Minibinder against a Marchantiales C2 domain-containing protein: what each mutation does at the interface

Target, a C2 domain-containing protein from Marchantiales: MPKQKPVKYTSFPRGVLRLGVGCARGIRGDELLGLGRSDPYAKITFGSQENPLECTTKTDKNAGSNPYWGEWFTMPITVPNVVENNNLVVQIYNENHLRSDNQIGYSRIHNLGELVMGCEKYSTGEVWHIVYDPGTQLPRGEIMLSFRFEPMGDVEFEKWVNDQVTALTFQQPPTQIRGAQSD

Starting binder, 72 residues: MLEYLYNQMDPSTKKMFEEIMEIGKNEDLEKLFKAYKSVKKKAETDESLEPLVEAVEYLLARSIVKHYSRVQ

Predicted structure:
Amino acid sequence: MPKQKPVKYTSFPRGVLRLGVGCARGIRGDELLGLGRSDPYAKITFGSQENPLECTTKTDKNAGSNPYWGEWFTMPITVPNVVENNNLVVQIYNENHLRSDNQIGYSRIHNLGELVMGCEKYSTGEVWHIVYDPGTQLPRGEIMLSFRFEPMGDVEFEKWVNDQVTALTFQQPPTQIRGAQSD
Amino acid sequence: MLEYLYNQMDPSTKKMFEEIMEIGKNEDLEKLFKAYKSVKKKAETDESLEPLVEAVEYLLARSIVKHYSRVQ
Repeated sequence: MPKQKPVKYTSFPRGVLRLGVGCARGIRGDELLGLGRSDPYAKITFGSQENPLECTTKTDKNAGSNPYWGEWFTMPITVPNVVENNNLVVQIYNENHLRSDNQIGYSRIHNLGELVMGCEKYSTGEVWHIVYDPGTQLPRGEIMLSFRFEPMGDVEFEKWVNDQVTALTFQQPPTQIRGAQSD
Repeated sequence: MLEYLYNQMDPSTKKMFEEIMEIGKNEDLEKLFKAYKSVKKKAETDESLEPLVEAVEYLLARSIVKHYSRVQ
């Protein structure tokens, strides 16, 4: 059965994925008592199950059902050797101070490469994705996501990686190893 | 994806990968990048290292994503 599907946009080529996590709506917390609003944040995972690419938004404190994040993340996409692990998962959590954070919802995008590579200029624009209740698996609102992808050849990608490593290394203050003297 | 690549490695290559994984756990981006360049150079003359190159490249990508999260 799986052998019958044409393999055209089953995975990403090497390149850079930019992921926008805009906002969510209708993400109902446990508001039965009206005692407080959730403090939602979103955690995004892609790739290896044990070692995923992972990024997390800031918490929108006291936002309740309709958080706003407006954050963009950059995910380098390496050579795609495993087609079946081309899913992106977004988990929405409620941040707690005295106990573990609880998951409020999730959204799963199957075949992310097929979705994005099929779009004009490899850009989806802002799209609402269904959020599901982790216990019941029923719809529990929506999250707005955006994807932009820039495919790169091997040489271009390696240069991009070199540039990122250089930039990230210089963002740390010069190690105090330049001398014992600090002002 | 890493498990898929790891299973393609011979025993000596698996040992190299496990050592590089420890570098990645310490989140030392500079050391991980140096390891990547070293493995990639060795793979130019030893194609048995290709799964290792791809695995280390993924670890490097993951480290880059983590570092950007901390800068924000």

Structures and binding outcomes here are all computed, not measured, so experiments could disagree.

The binder sits on a mixed surface of the target. One part is helical and offers F157, E158, V161, N162, Q164, V165 and L168. Another is strand, with L53 to T56 and E71 to P76. Loops around R14, S48, N51 and V79 to V82 complete the site.

In the starting model, binder helix 4 does most of the work. Its Y58 side chain hydrogen-bonds to the backbone of target S48, N51 and L53, E57 forms a salt bridge with R14, R62 lies over N51 to L53, and Y68 hydrogen-bonds to Q164. From helix 3, L29 and F33 pack on the target's helical residues, and K40 pairs with E158. Helix 1 adds lighter contacts through L2 and Y4. Each variant below is compared with the reference, meaning the best design so far.

1. This variant carries K40N in helix 3 and Y68H in helix 4. It is expected to be a weaker binder, so the reference stays as it was. K40 forms a salt bridge with target E158, while N40 makes only slight contact there. H68 keeps both the hydrogen bond to Q164 and the packing on L168. Elsewhere, Y58 loses its hydrogen bonds to the backbone of S48 and L53. Neutral asparagine cannot replace lysine's charge, which probably matters, but the two mutations are not separated.

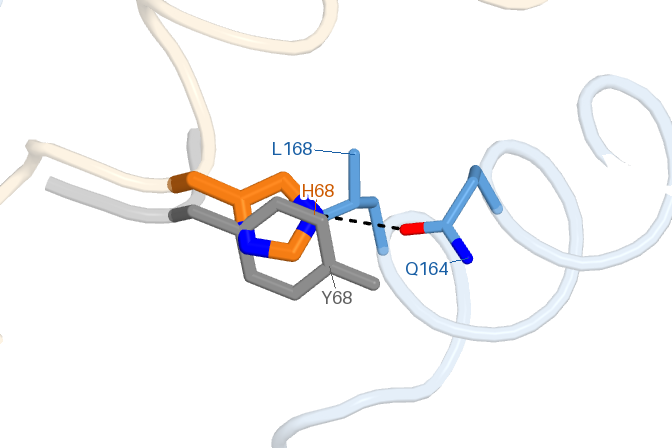
Y68H with target residues Q164 and L168; the old side chain is gray, the new one orange and the target blue. Only one of the repeated predictions is pictured each time, with dashes for its possible hydrogen bonds; a bond that most other predictions lack is treated as absent in the text.

2. L29V in helix 3 is combined here with A61T in helix 4. The pair is predicted to be strongly deleterious, and the reference is kept. L29 packs on target V165 and L168, but the smaller V29 reaches only V165. T61 keeps A61's contact with P76 and adds T78. Q72 gains a hydrogen bond to the backbone of T56, whereas Y58 loses those to S48 and L53. Valine's smaller size may contribute, though these changes look modest for so large a drop.

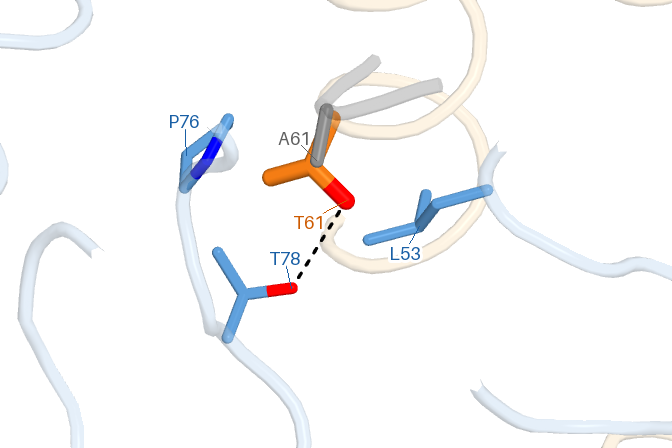
A61T, shown with target residues L53, P76 and T78.

3. S69Q is a single mutation near the end of helix 4. It is expected to be a stronger binder and becomes the new reference. S69 only grazes target E54 and C55. Q69 packs on C55, and its side chain hydrogen-bonds to the backbone of T56. At the other end of the binder, the M1 backbone gains a hydrogen bond to E50 while L2 gives up its packing on N51. The likely benefit is glutamine's longer polar side chain, which can reach a partner that serine does not.

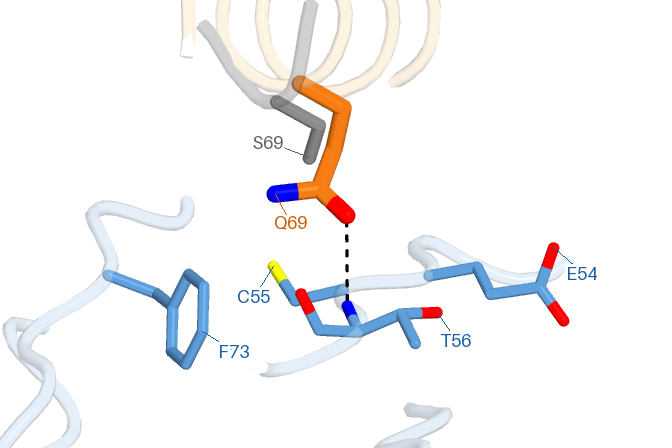
S69Q beside target residues E54, C55, T56 and F73.

4. Y4E changes a helix 1 residue at the edge of the site. It is predicted to be neutral, so the reference, now carrying S69Q, does not change. Y4 packs on target N81, and E4 has no lasting contact with the target at all. L2 regains its packing on N51, but the M1 backbone loses its hydrogen bond to E50. The simplest inference is that the tyrosine's contact here is worth little, since removing it costs nothing noticeable.

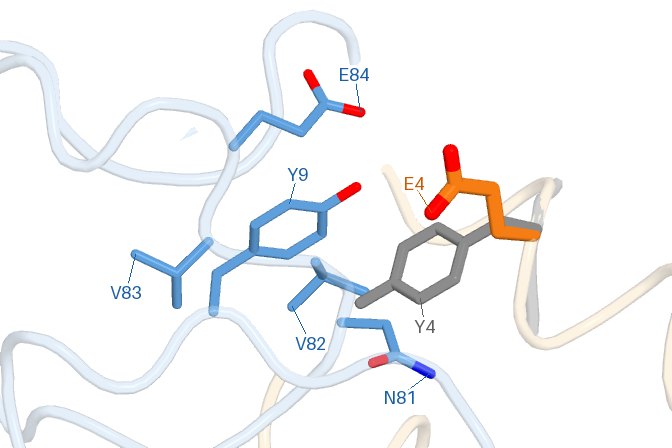
Y4E and the nearby target residues Y9, N81, V82, V83 and E84.

5. R62H swaps one helix 4 side chain over the target's N51 to L53 stretch. It is expected to be a weaker binder, and the reference stands. R62 hydrogen-bonds to N51 and packs on N51, P52 and L53. H62 packs on the same three residues and hydrogen-bonds to the backbone of N51 and P52, so the local contacts do not explain the loss. Changes farther off may: Y58 loses both its packing on S48 and its hydrogen bond to that residue's backbone, and Y4 leaves N81. Q72 does gain packing on F73.

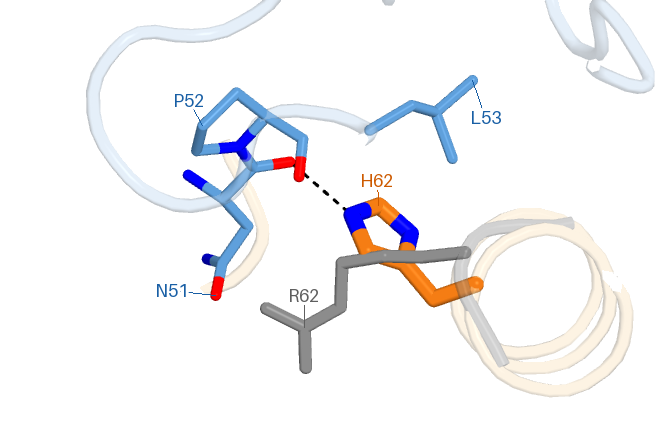
R62H over target residues N51, P52 and L53.

6. E54V and E57Y replace two acidic residues in helix 4. Together they are predicted to be strongly deleterious, leaving the reference in place. E54 makes only slight contact with target V79 and N81. E57 does more, with a salt bridge to R14 and packing on T78 and F157. The model cannot place this variant reliably, so there are no new contacts to interpret. Tyrosine and valine carry no negative charge to offer R14, a plausible part of the problem, but the pair cannot be split.

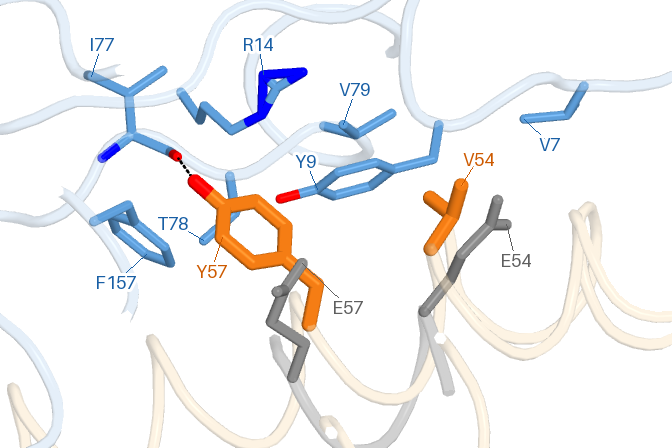
E57Y and E54V with target residues V7, Y9, R14, I77, T78, V79 and F157.

7. Q8N in helix 1 comes with Y58I in helix 4. This variant is expected to be a weaker binder than the reference, which is retained. Position 8 has no lasting target contact before or after. Y58 hydrogen-bonds to the backbone of S48, N51 and L53 and packs on those residues and V82, whereas I58 only brushes T78 and V79. L2 gains N51, but Y4, E57 and L60 lose N81, F157 and V161 respectively. Isoleucine's side chain cannot hydrogen-bond, which probably hurts here, although Q8N was not tested apart.

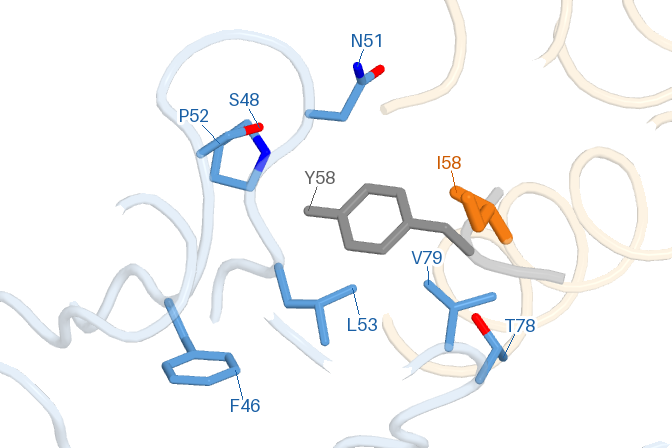
Y58I and target residues F46, S48, N51, P52, L53, T78 and V79.

8. Y4H in helix 1 is joined by Y36K in helix 3. The combination is predicted to be neutral, and the reference carries on unchanged. Y4 packs on target N81, a contact H4 does not keep. Y36 has no lasting contact, while K36 forms a salt bridge with E158. L2 also gains N51 and E30 gains T169. Against that, F33 loses V161, E57 loses T78 and comes close to the like-charged E158, and the M1 backbone loses its hydrogen bond to E50. The new charge pair may simply be offset by these losses.

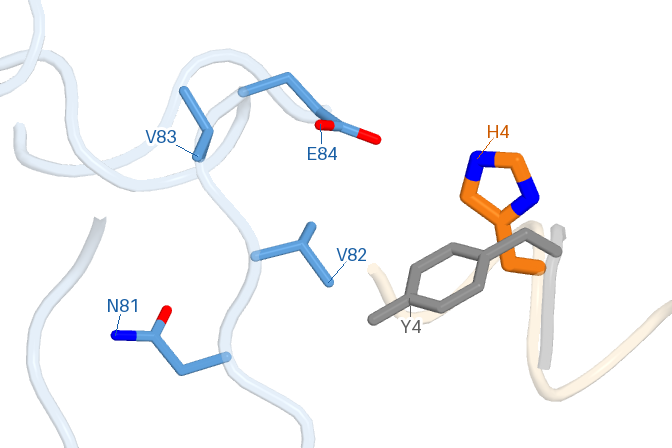
Y4H near target residues N81, V82, V83 and E84.

9. K40R in helix 3 is paired with I64A in helix 4. The variant is predicted to be strongly deleterious, so nothing is carried forward. In the reference, K40 forms a salt bridge with target E158 and I64 packs on Q164. No reliable placement emerges for the variant, and its own contacts cannot be read. Arginine keeps lysine's positive charge, while alanine gives up most of isoleucine's nonpolar bulk. The smaller side chain is therefore a reasonable suspect, but only a suspect.

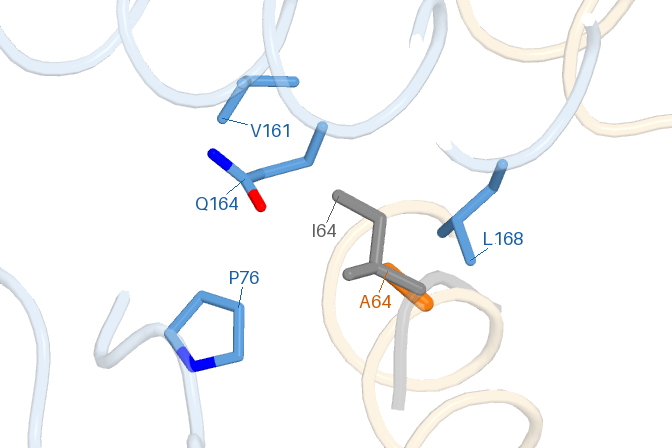
I64A, with the variant laid onto the earlier design's pose, near target residues P76, V161, Q164 and L168.

10. I64L in helix 4 is combined with Q72R in the loop at the binder's C-terminal end. It is expected to be a stronger binder, and both mutations join S69Q in the new reference. L64 packs on target Q164 just as I64 does. Q72 barely meets K58, whereas R72 forms a salt bridge with E71 and packs on F73. M1, L2 and V65 gain P80, N51 and L53, while the M1 backbone loses its hydrogen bond to E50. The opposite charges of R72 and E71 offer a likely reason, though the shares of the two mutations are unknown.

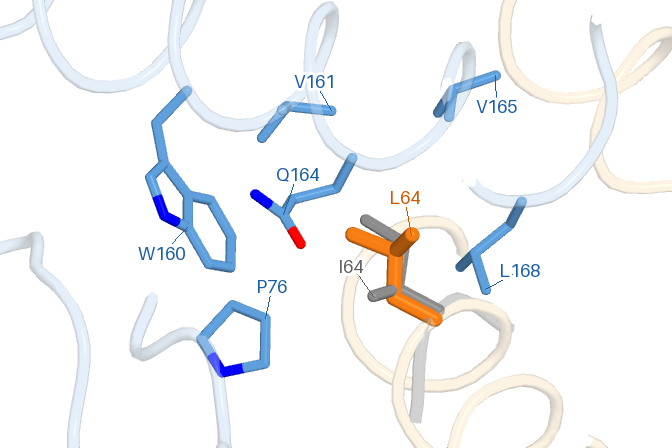
I64L among target residues P76, W160, V161, Q164, V165 and L168.

11. M1G alters the binder's first residue, and M16L alters helix 2. Together they are predicted to be neutral, and the reference is not replaced. M1 packs on target P80, while G1 has only faint contact with N81 and V82. Position 16 has no lasting contact with either side chain. R62 trades its hydrogen bond to N51 for one to the backbone of P52. Glycine has no side chain to pack with, so the M1 contact is probably worth little.

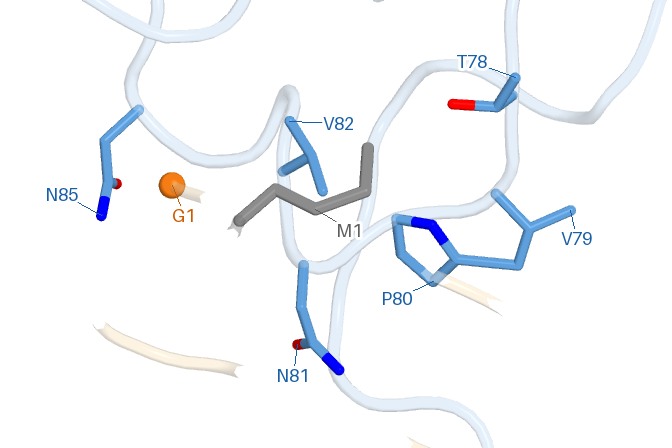
M1G and target residues T78, V79, P80, N81, V82 and N85.

12. Y36W in helix 3 comes together with L60V in helix 4. This variant is expected to be a stronger binder, and both mutations enter the reference. Y36 makes slight contact with target E158, while W36 packs on E158 and V161. L60 packs on V161, and V60 only skims it. Y58 also gains a hydrogen bond to the backbone of L53. Tryptophan's larger aromatic surface may cover V161 as the smaller valine withdraws, but neither mutation is tested alone.

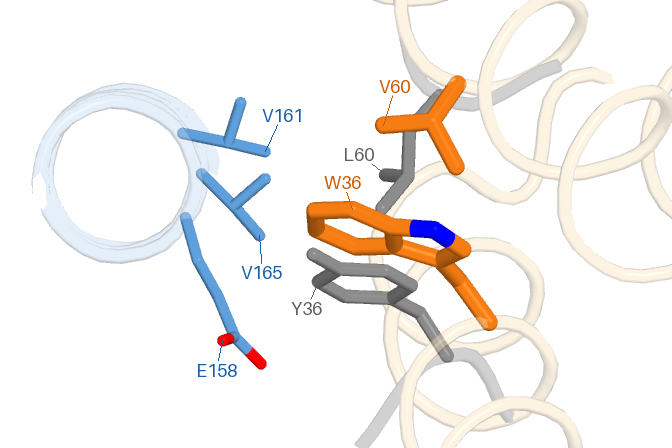
Y36W and L60V around target residues E158, V161 and V165.

13. V65E puts an acid into helix 4 where the binder faces the strands. It is predicted to be strongly deleterious, and the reference remains. V65 packs on target M75, while E65 makes only slight contact with E54, C55 and P76. K40 gains a salt bridge with D154 and L64 gains W160, yet L2, L29 and E54 lose N51, L168 and P80. A charged side chain is a poor substitute for a nonpolar one against methionine, which probably accounts for much of the drop.

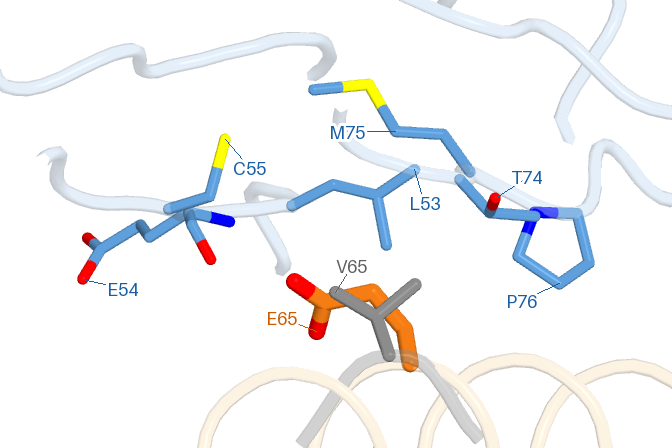
V65E with target residues L53, E54, C55, T74, M75 and P76.

14. Y4W in helix 1 is tried alongside Y68K in helix 4. The pair is expected to be a weaker binder, and the reference holds. Y4 packs on target V82, while W4 only touches E84. Y68 packs on T74 and L168 and hydrogen-bonds to Q164; K68 keeps Q164 and L168 but loses T74. L2 leaves N51 and L29 leaves L168, although E3 also moves away from the like-charged E50. Lysine lacks tyrosine's aromatic ring, a possible factor, but the mutations are not separated.

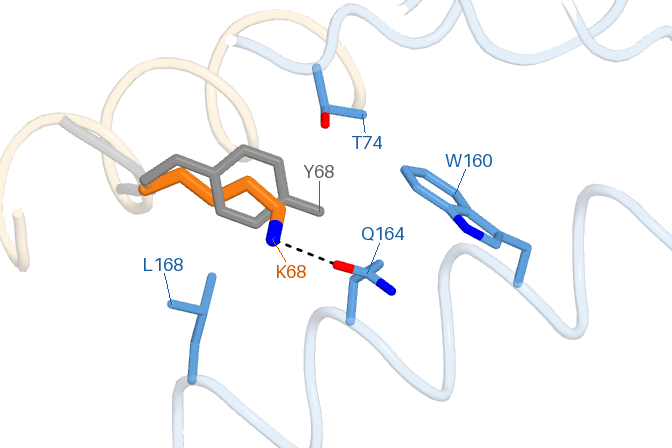
Y68K and target residues T74, W160, Q164 and L168.

15. E57L and A61M both add nonpolar bulk to helix 4. Together they are predicted to be deleterious, leaving the reference as it is. E57 forms a salt bridge with target R14 and packs on R14, T78 and F157, while L57 packs on F157 and V161. M61 keeps A61's contact with P76 and adds T78 and F157. E54 picks up a salt bridge with R14 and Y4 gains V83, but F33 loses V161 and L64 loses P76. Leucine cannot pair with R14, and the added nonpolar contacts apparently do not compensate.

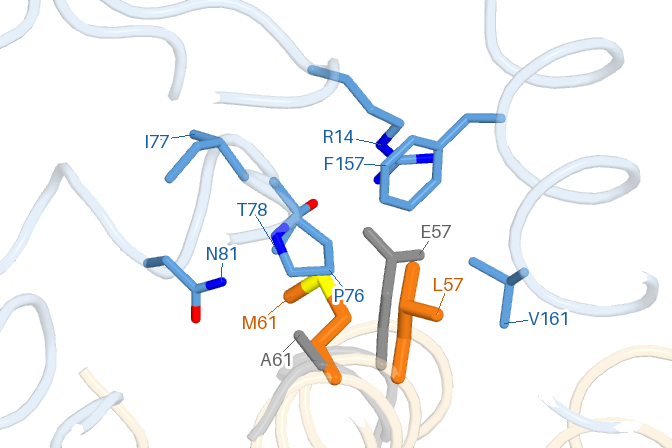
E57L and A61M near target residues R14, P76, I77, T78, N81, F157 and V161.

16. Y68R tests helix 4 position 68 by itself. It is expected to be a weaker binder, so the reference keeps its tyrosine. R68 retains Y68's packing on target T74 and L168 and its hydrogen bond to Q164, and adds one to T74. It also sits close to R18. Elsewhere, L64 gains V165 and Q69 a hydrogen bond to the backbone of E54, while L2 loses N51, E54 loses P80 and L64 loses P76. Repulsion between the two arginines is the likeliest cost.

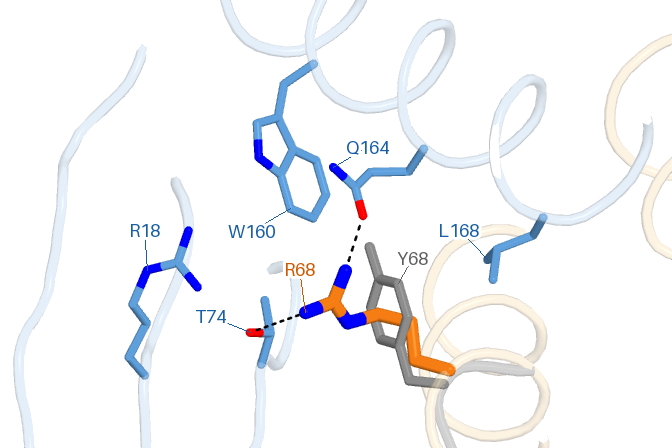
Y68R with target residues R18, T74, W160, Q164 and L168.

17. Y4F in helix 1 is paired with R62S in helix 4. The variant is predicted to be neutral, and the reference is retained. Y4 packs on target V82, while F4 lightly touches V83. R62 hydrogen-bonds to N51 and packs on N51, P52 and L53, whereas S62 has only faint contact with those three. W36 gains F157, and L64 exchanges Q164 for V161. Losing this much at position 62 without a predicted penalty is surprising, and the contacts do not settle why.

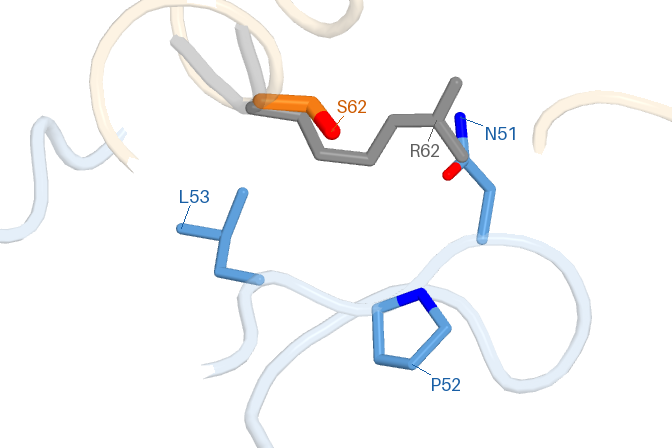
R62S and target residues N51, P52 and L53.

18. L64F enlarges one nonpolar side chain in helix 4. It is predicted to be strongly deleterious, and the reference is unchanged. L64 packs on target P76 and Q164. F64 packs on both and also on T74, W160 and L168. Meanwhile L29 loses L168, E54 loses P80 and Y58 loses its hydrogen bond to the backbone of S48, though K40 gains packing on E158. The bulkier ring probably disturbs its surroundings more than its extra contacts repay.

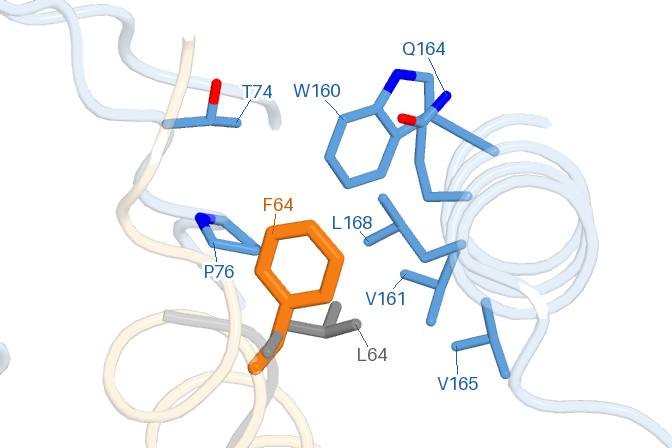
L64F with target residues T74, P76, W160, V161, Q164, V165 and L168.

The best design overall is the reference set by variant 12, with S69Q, I64L, Q72R, Y36W and L60V. It is expected to be a much stronger binder than the starting design, and its interface is modelled with confidence.

Final binder: MLEYLYNQMDPSTKKMFEEIMEIGKNEDLEKLFKAWKSVKKKAETDESLEPLVEAVEYLVARSLVKHYQRVR

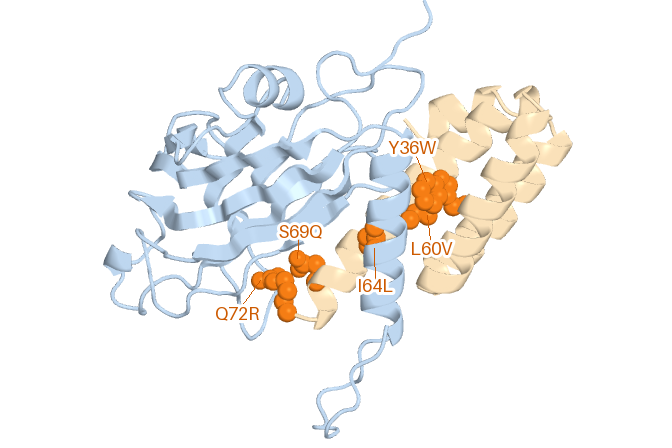
The whole final complex, with the target pale blue, the binder pale orange and the side chains that differ from the start as orange spheres.

What this target wants from a binder, as far as the predictions go, is a helix 4 that matches each patch it crosses. Position 65 favors a nonpolar side chain against M75, and an acid there is costly. Position 64 favors a mid-sized aliphatic one: phenylalanine is much worse, and alanine fails in a pair. Position 68 favors tyrosine, since arginine alone is weaker and histidine and lysine appear only in weaker pairs. Glutamine at 69 is the clearest single gain, reaching the backbone of T56.

Other lessons rest on paired mutations and deserve more caution. The predictions favor an acid at 57 facing R14, tyrosine at 58 for the S48 to L53 backbone, and lysine at 40 near E158. They also favor leucine at 29 and a small residue at 61. Arginine at 72, opposite E71, and tryptophan at 36, over E158 and V161, arrive in improved pairs, so their individual worth is unproven.

Some positions look forgiving. Glutamate at 4 is neutral alone, and histidine and phenylalanine there occur in neutral pairs. Position 1 tolerates glycine in another. Position 62 is ambiguous, with histidine weaker but serine neutral alongside Y4F. Above all, the predictions advise against burying charge beside M75, placing a positive charge near R18, or judging a mutation by its number of contacts alone.